# Changing an antibody Fv against a Mesorhizobium DUF982 protein

The starting design is an antibody Fv that sits against a DUF982 domain-containing protein from Mesorhizobium. Every structure here, and every verdict on binding, is computed rather than measured.

Target sequence: MARTRRFRKPIVVQPGRIDRDRVVLSVSDAAEVLLKDWPTPASKTRLAAIAACLAVIRGDKPPRVARQAFIVAAKDARILLGEQI

Starting design: VH: EVQLLESGGGLVQPGGSLRLSCAASGFTLSDYLISWVRQAPGKGLEWVSSIEGKDGSTYYADSVKGRFTISRDNSKNTLYLQMNSLRAEDTAVYYCARFNSPRRPGGEDPVVWGQGTTVTVSS VL: QAVLTQPASLSASPGASASLTCTLRSGINIEKYSVYWYQQKPGSPPQYLLRYATEDFKQQGSGVPSRFSGSKDASANAGILLISGLQSEDEADYYCMIALDDDWVFGGGTKLTVL

Predicted structure:
């Protein structure tokens, strides 16, 4: 349950091939993209976003913390296509 | 004037080989993802293969892996599909299609189709 | 089981609306993917119509009338192509597509008849 907590607003990224849009709806979706599809695996913002996702999954932080950390990482990696604020 | 023109289709026996070409104009092939998509007579669309823009990574449907090879010649701005070990079920119209990443409303269409070239595999 | 399922045919009257569904196999959530729609008339190549990911991330094809629109029905795990104000020229085959992992996956197509 906590691992699949939904974001209030979706995020859209393009983490690899130009045809592979991904709509990120939850902390679980964000973690999946961060772990499996990230173009800059060594980046500090990626590592911070993974840590934020884990904190939410453990119940230590609300989903919005992971959402914001994911947006920062996606901007840094230049894969962010769209967000709602 | 973005255009894609397929050629090289024809009649070939089972087990034979054929090379299709897709000549691109109005854009640089290596800036895009380009795919081959086929359509058997009276049937739907089936993805066959793709080649990724600048890094040149290639991808294949399971039904064609090991038999078909996608490639490109950037000096001629032309995409190729080498088809070996052809089977009757490979009979189709073969389209090339250009994919561009969607960015903003009002941009160019993310997918542009060629006119197709017909491959018939028959004894 | 097919990955994307479309009804084989649909009929509707001129001026009415047609709602074409594109259902993704259970276990894969349609909400996570952009749904692409194509129109194909007999003897012609497919033509891009539109893409729908979310209401804030969608794109209408060049020259495609606004009476064509995309959406999703999350409870049905389906993409939707709505064609309102149907005209005889809308009679065609309609395909949906998603980019799933390394593949393009097409639905089987819907033949729309306008009577």
């Amino acid at each position: 349950m906590a691992r699949t907590r939904r974001f209030r607003k979706p995020i859209v990224v393009q983490p690899g091939r130009i045809d592979r849009d991904r709509v990120v709806l939850s902390v679980s979706d964000a973690a999946e993209v961060l772990l499996k599809d990230w173009p800059t695996p060594a980046s500090k913002t990626r590592l911070a976003a993974i840590a934020a996702c884990l904190a939410v999954i453990r119940g230590d932080k609300p989903p919005r913390v992971a959402r914001q950390a994911f947006i920062v990482a996606a901007k840094d990696a230049r894969i962010l296509l769209g967000e709602q604020i | 004037e973005v255009q894609l023109l397929e050629s090289g289709g024809g009649l070939v026996q089972p087990g034979g080989s054929l090379r299709l070409s897709c000549a691109a104009s109005g854009f640089t092939l290596s800036d895009y993802l380009i795919s081959w998509v086929r359509q058997a007579p009276g049937k739907g669309l089936e993805w066959v293969s793709s080649i990724e823009g600048k890094d040149g990574s290639t991808y294949y449907a399971d039904s064609v892996k090991g038999r078909f090879t996608i490639s490109r010649d950037n000096s001629k701005n032309t995409l190729y599909l080498q088809m070996n070990s052809l089977r009757a079920e490979d009979t189709a119209v073969y389209y090339c299609a250009r994919f561009n990443s969607p960015r903003r409303p009002g941009g160019e269409d993310p997918v542009v189709w060629g006119q197709g070239t017909t491959v018939t595999v028959s004894s | 089981q097919a990955v994307l399922t479309q009804p084989a045919s649909l009929s509707a009257s001129p001026g009415a609306s047609a709602s074409l569904t594109c259902t993704l196999r259970s276990g894969i959530n349609i909400e996570k993917y952009s749904v692409y729609w194509y129109q194909q008339k007999p003897g012609s190549p497919p033509q891009y119509l539109l893409r729908y990911a979310t209401e804030d991330f969608k794109q209408q094809g060049s020259g495609v009338p606004s009476r064509f629109s995309g959406s999703k029905d999350a409870s049905a795990n389906a993409g939707i192509l709505l064609i309102s104000g149907l005209q005889s020229e809308d009679e065609a085959d309609y395909y949906c597509m998603i980019a799933l992992d390394d593949d393009w996956v097409f639905g089987g197509g819907t033949k729309l008849t306008v009577l």

Numbering is sequential along each chain. Both antibody chains gather around the target's R17–D21 loop. The light chain also covers target V12, V23 and L25 and reaches D29 on a helix, while heavy-chain CDR-H3 meets target Q14 and L81. Each trial modifies the best design so far, called the reference, and is compared with it.

## Trial 1: light-chain E31L, K32Y, Y33W and F57Y

Light-chain E31 pairs with target R6 and touches L25; light-chain K32 pairs with target D29 and E32 and bonds backbone to backbone with V23. Light-chain Y33 grazes target V23, and light-chain F57 rests on target V12 and L81. Do these changes weaken predicted binding?

Prediction: No, they strengthen it, and this design becomes the reference. Those salt bridges disappear, but the new Y32 keeps the backbone bond, lies against target R22, L25 and D29, and hydrogen-bonds to D29. The new L31, W33 and Y57 touch target L25, R22 and G82, respectively. Broader packing may outweigh the lost charge pairs, though no single change can be credited here.

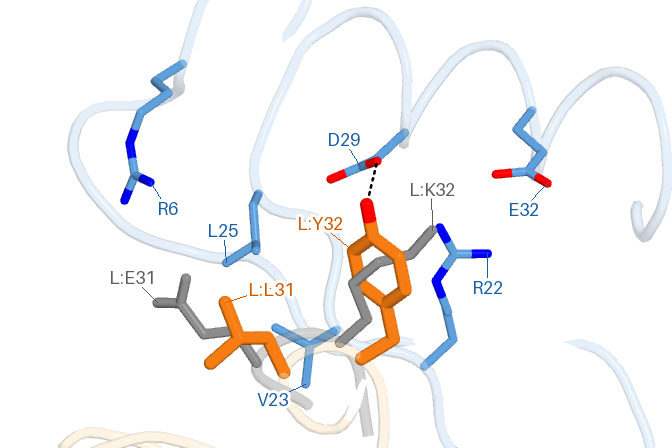
Light-chain K32Y and E31L, with old side chains gray, new ones orange, and target R6, R22, V23, L25, D29 and E32 blue. Each close-up shows one of several predicted models, with close polar atoms joined by dashes; the discussion ignores those that don't recur across predictions.

## Trial 2: heavy-chain R103Y

Heavy-chain R103 hydrogen-bonds to target Q14 and the R78 backbone and leans on L81. Is tyrosine here beneficial, detrimental or neutral?

Prediction: Detrimental. Tyrosine finds no lasting contact, probably because its rigid ring cannot copy arginine's flexible, polar reach.

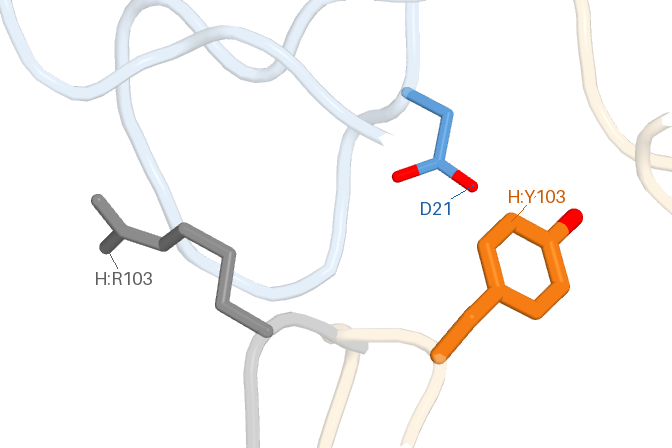
Heavy-chain R103Y with target D21, the old binder overlaid on the new pose.

## Trial 3: heavy-chain R104N; light-chain L31E, Y32H and W33Y

Heavy-chain R104 has no stable target contact, while the light-chain trio covers target R22, V23, L25 and D29. True or false: these changes boost predicted affinity.

Prediction: False; modelled affinity goes down. Histidine keeps tyrosine's partners and glutamate regains target R6, but light-chain position 33 loses target R22. Smaller rings may pack less fully.

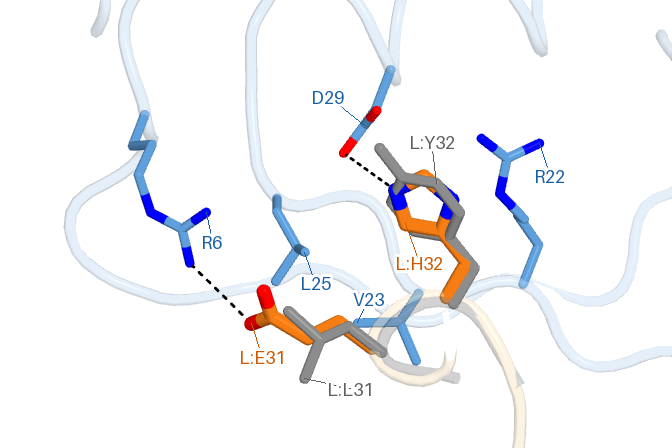
Light-chain Y32H and L31E with target R6, R22, V23, L25 and D29.

## Trial 4: light-chain W33Y

Light-chain W33 lies against target R22. Does tyrosine here weaken predicted binding?

Prediction: No, it looks unaffected, and the reference keeps tryptophan. Tyrosine only brushes target V23, while light-chain D102 gains a salt bridge with target R20. The tryptophan contact seems dispensable or readily offset.

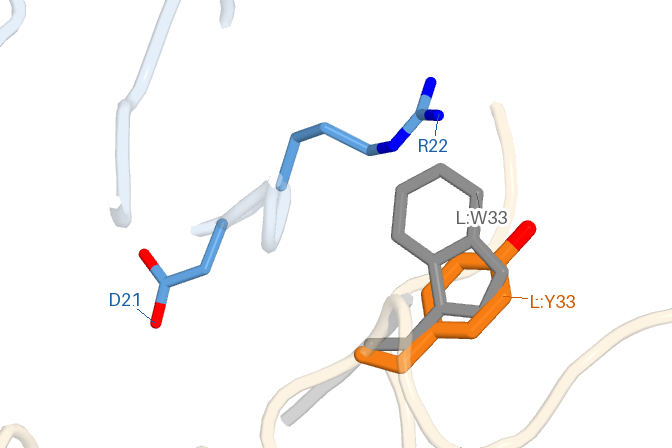
Light-chain W33Y with target D21 and R22.

## Trial 5: light-chain S34I

Light-chain S34 hydrogen-bonds to target D21. Which label fits S34I: beneficial, detrimental or neutral?

Prediction: Detrimental. Isoleucine touches target D21 without the hydrogen bond. That carboxylate probably prefers a small polar neighbour to a branched hydrocarbon.

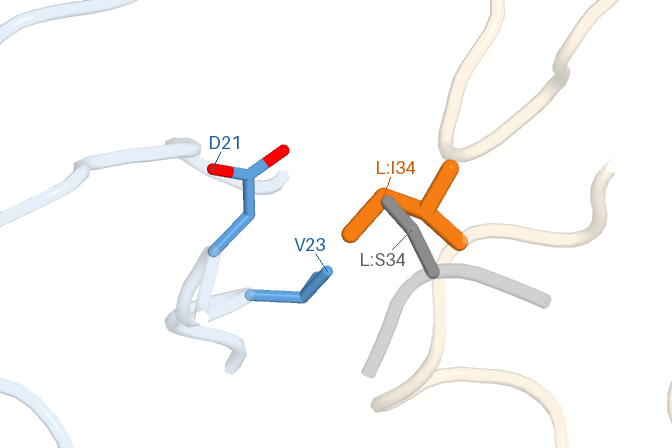
Light-chain S34I with target D21 and V23.

## Trial 6: light-chain Y32V

Light-chain Y32 spans target R22, L25 and D29, hydrogen-bonding to D29 and the V23 backbone. True or false: valine raises predicted affinity.

Prediction: False; it falls. Valine keeps the backbone bond and target R22 but loses L25 and D29, suggesting that the ring's reach and polar tip matter.

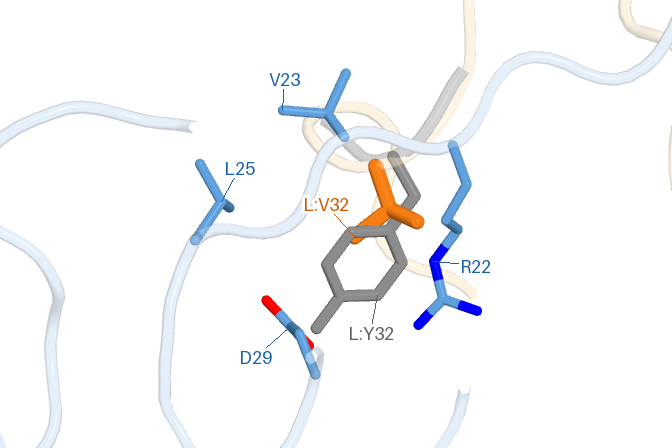
Light-chain Y32V with target R22, V23, L25 and D29.

## Trial 7: heavy-chain L33Q, F99I and R103H; light-chain S34K

Heavy-chain L33 and F99 press on target I18 and D19, the leucine also on R17. Heavy-chain R103 meets target Q14, R78 and L81, and light-chain S34 bonds to target D21. Do these changes weaken predicted binding?

Prediction: Yes, greatly. Glutamine loses target R17, isoleucine loses steady contact, and histidine keeps only target L81. Lysine forms a salt bridge with target D21, which apparently cannot offset the combined losses.

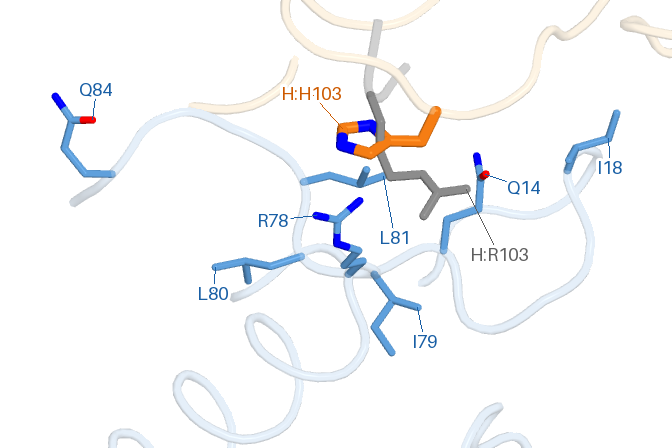
Heavy-chain R103H with target Q14, I18, R78–L81 and Q84.

## Trial 8: light-chain Y32W, W33T, T54L and Y57T

Light-chain Y32 and W33 share target R22, the tyrosine also holding V23, L25 and D29. Light-chain T54 touches target P10 and V23, and light-chain Y57 covers target V12, L81 and G82. Is this set beneficial, detrimental or neutral?

Prediction: Strongly detrimental. The binder cannot be placed reliably, so its new contacts are unknown and no individual change can be blamed.

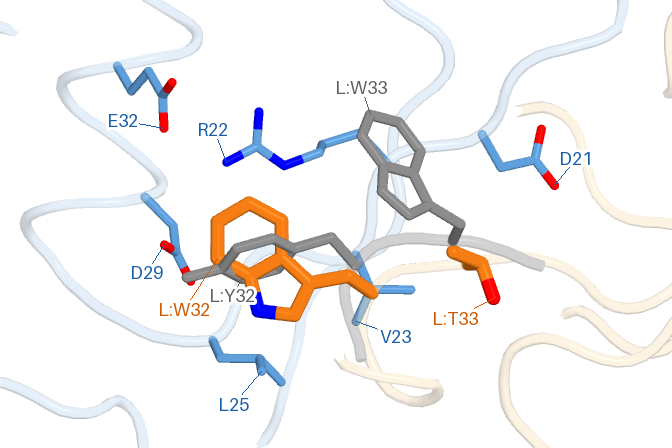
Light-chain Y32W and W33T with target D21–V23, L25, D29 and E32.

## Trial 9: heavy-chain R104K; light-chain L31V, D101S and D102A

Heavy-chain R104 lacks a steady partner, and light-chain L31 touches target L25. Light-chain D101 and D102 bond through their backbones to target R20 and R17, respectively. True or false: these changes boost predicted affinity.

Prediction: False; it drops. Those contacts survive and lysine skims target G82, so local contacts explain little. Losses elsewhere, including the bond from heavy-chain R103 to target Q14, may contribute.

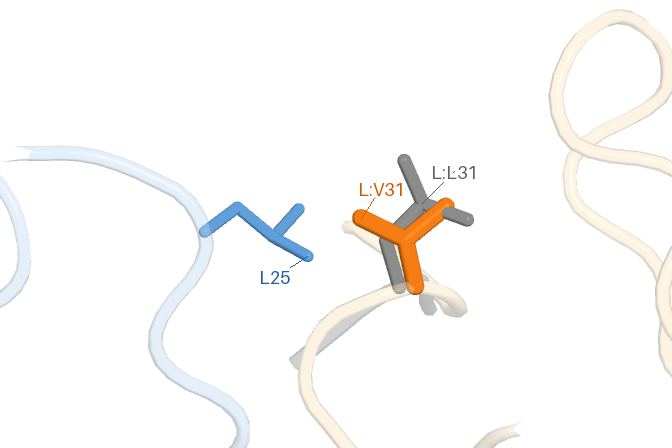
Light-chain L31V with target L25.

## Trial 10: heavy-chain R103L and G107D; light-chain Y57F and D101E

Heavy-chain R103 bonds to target Q14 and R78, while heavy-chain G107 makes no lasting contact. Light-chain Y57 covers target V12, L81 and G82, and light-chain D101 bonds to target R20. Do these changes weaken predicted binding?

Prediction: Yes, they do. The light-chain replacements keep their contacts, and the new aspartate finds none. Leucine touches target I79 and L81 and bonds backbone to backbone with G82. Losing arginine's hydrogen bonds is one plausible cost.

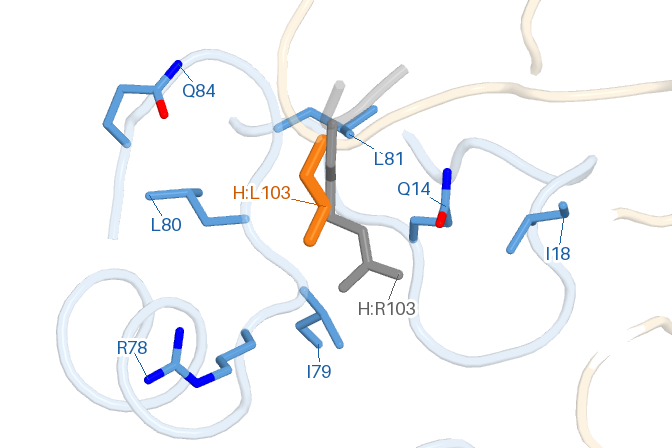
Heavy-chain R103L with target Q14, I18, R78–L81 and Q84.

## Trial 11: heavy-chain R103K and P110G; light-chain Y32T and W33Y

Heavy-chain R103 meets target Q14, R78 and L81, and heavy-chain P110 has no stable contact. Light-chain Y32 and W33 together cover target R22, V23, L25 and D29. Which label fits: beneficial, detrimental or neutral?

Prediction: Detrimental. Lysine touches target Q14 and L81 without hydrogen bonds, and threonine keeps only the backbone bond to target V23. Either loss could matter.

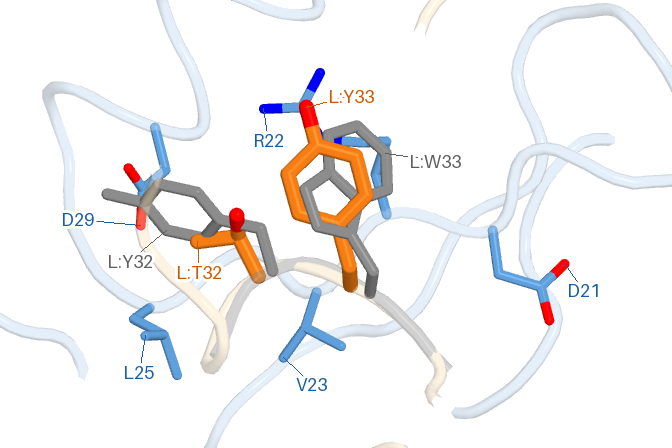
Light-chain Y32T and W33Y with target D21–V23, L25 and D29.

## Trial 12: light-chain W104D

Light-chain W104, in CDR-L3, hydrogen-bonds to target D19. True or false: aspartate here boosts predicted affinity.

Prediction: True, it goes up, and W104D joins the reference. Aspartate forms a salt bridge with target R17, and heavy-chain E52 gains a hold on target I18. These gains seem to outweigh the like charge near target D19 and the contacts that heavy-chain F99 and R103 lose.

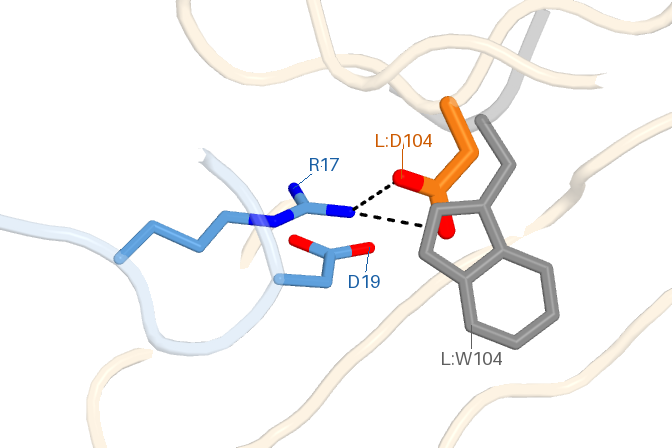
Light-chain W104D with target R17 and D19.

## Trial 13: heavy-chain E52N

Heavy-chain E52, in CDR-H2, lies along target R17 and I18 and hydrogen-bonds to the I18 backbone. Does asparagine weaken predicted binding?

Prediction: Yes, it does. Asparagine only grazes target I18. It is probably too short, and it also removes a negative charge beside target R17.

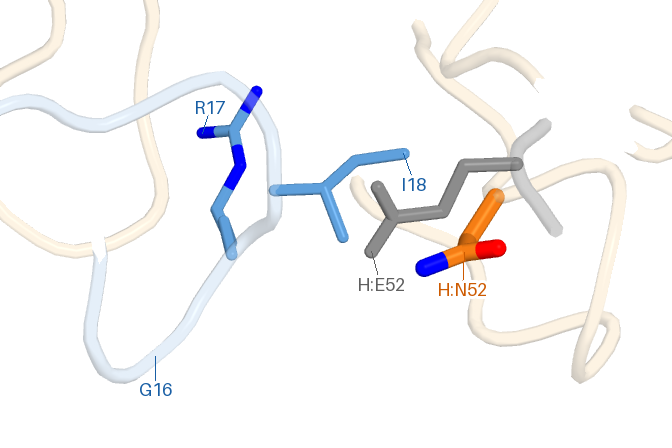
Heavy-chain E52N with target G16, R17 and I18.

## Trial 14: heavy-chain L33Y and F99Y; light-chain W33Y and D101G

Heavy-chain L33 covers target R17–D19, and heavy-chain F99 touches target D19. Light-chain W33 and D101 meet target R22 and R20, respectively. Is this set beneficial, detrimental or neutral?

Prediction: Detrimental. Heavy-chain Y33 adds hydrogen bonds to target R17 and R20, but light-chain D104 loses its salt bridge and heavy-chain E52 its hydrogen bond. The added bulk may displace more useful interactions.

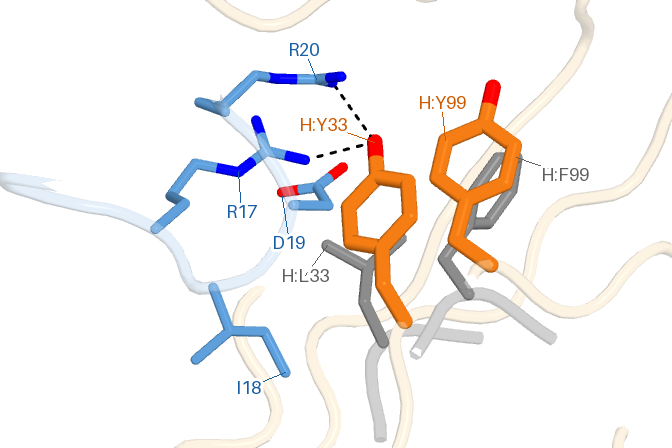
Heavy-chain L33Y and F99Y with target R17–R20.

## Trial 15: light-chain Y57E

Light-chain Y57, in CDR-L2, rests on target V12, L81 and G82. True or false: glutamate raises predicted affinity.

Prediction: False; it declines. Glutamate still touches target V12 and L81 and bonds to the G82 backbone. Placing a charge against this hydrophobic patch probably costs more than that bond returns.

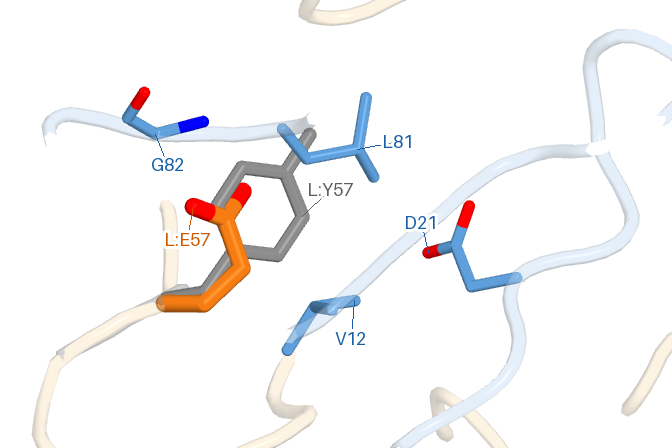
Light-chain Y57E with target V12, D21, L81 and G82.

## Trial 16: light-chain D103Y

Light-chain D103 makes only glancing contact with target R17. Does tyrosine weaken predicted binding?

Prediction: No, it strengthens it, and D103Y joins the reference. Tyrosine also just brushes target R17, so the contacts do not explain the gain.

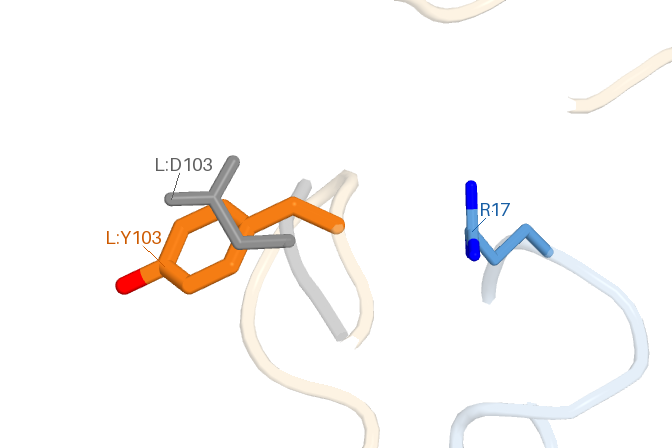
Light-chain D103Y with target R17.

## Light-chain E31L, K32Y, Y33W, F57Y, D103Y and W104D together

The best design carries these light-chain changes and the original heavy chain. It is predicted to be far better than the start, with a confidently modelled interface.

Final design: VH: EVQLLESGGGLVQPGGSLRLSCAASGFTLSDYLISWVRQAPGKGLEWVSSIEGKDGSTYYADSVKGRFTISRDNSKNTLYLQMNSLRAEDTAVYYCARFNSPRRPGGEDPVVWGQGTTVTVSS VL: QAVLTQPASLSASPGASASLTCTLRSGINILYWSVYWYQQKPGSPPQYLLRYATEDYKQQGSGVPSRFSGSKDASANAGILLISGLQSEDEADYYCMIALDDYDVFGGGTKLTVL

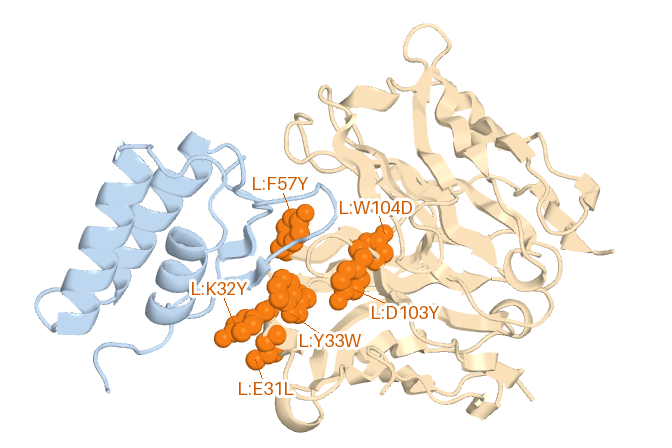
The final complex, with the target pale blue, the binder pale orange and changed side chains as orange spheres.

Around the target's R17–D21 loop, the predictions favor acidic side chains at heavy-chain 52 and light-chain 104, both reaching target R17, and a small hydrogen-bonding residue at light-chain 34 for target D21. Heavy-chain L33 and F99 supply hydrophobic packing, though neither is tested alone.

Elsewhere they favor tyrosine at light-chain 32, spanning target R22, L25 and D29, and an uncharged aromatic at light-chain 57 over target V12 and L81. Light-chain 33 accepts tryptophan or tyrosine, and tyrosine at light-chain 103 helps for unclear reasons. Every design replacing heavy-chain R103 fares worse, although that arginine is not among the final design's steady contacts.

The predictions argue against shortening light-chain 32 or heavy-chain 52, putting hydrophobic bulk beside target D21, and placing an acid on the target's V12 and L81 patch.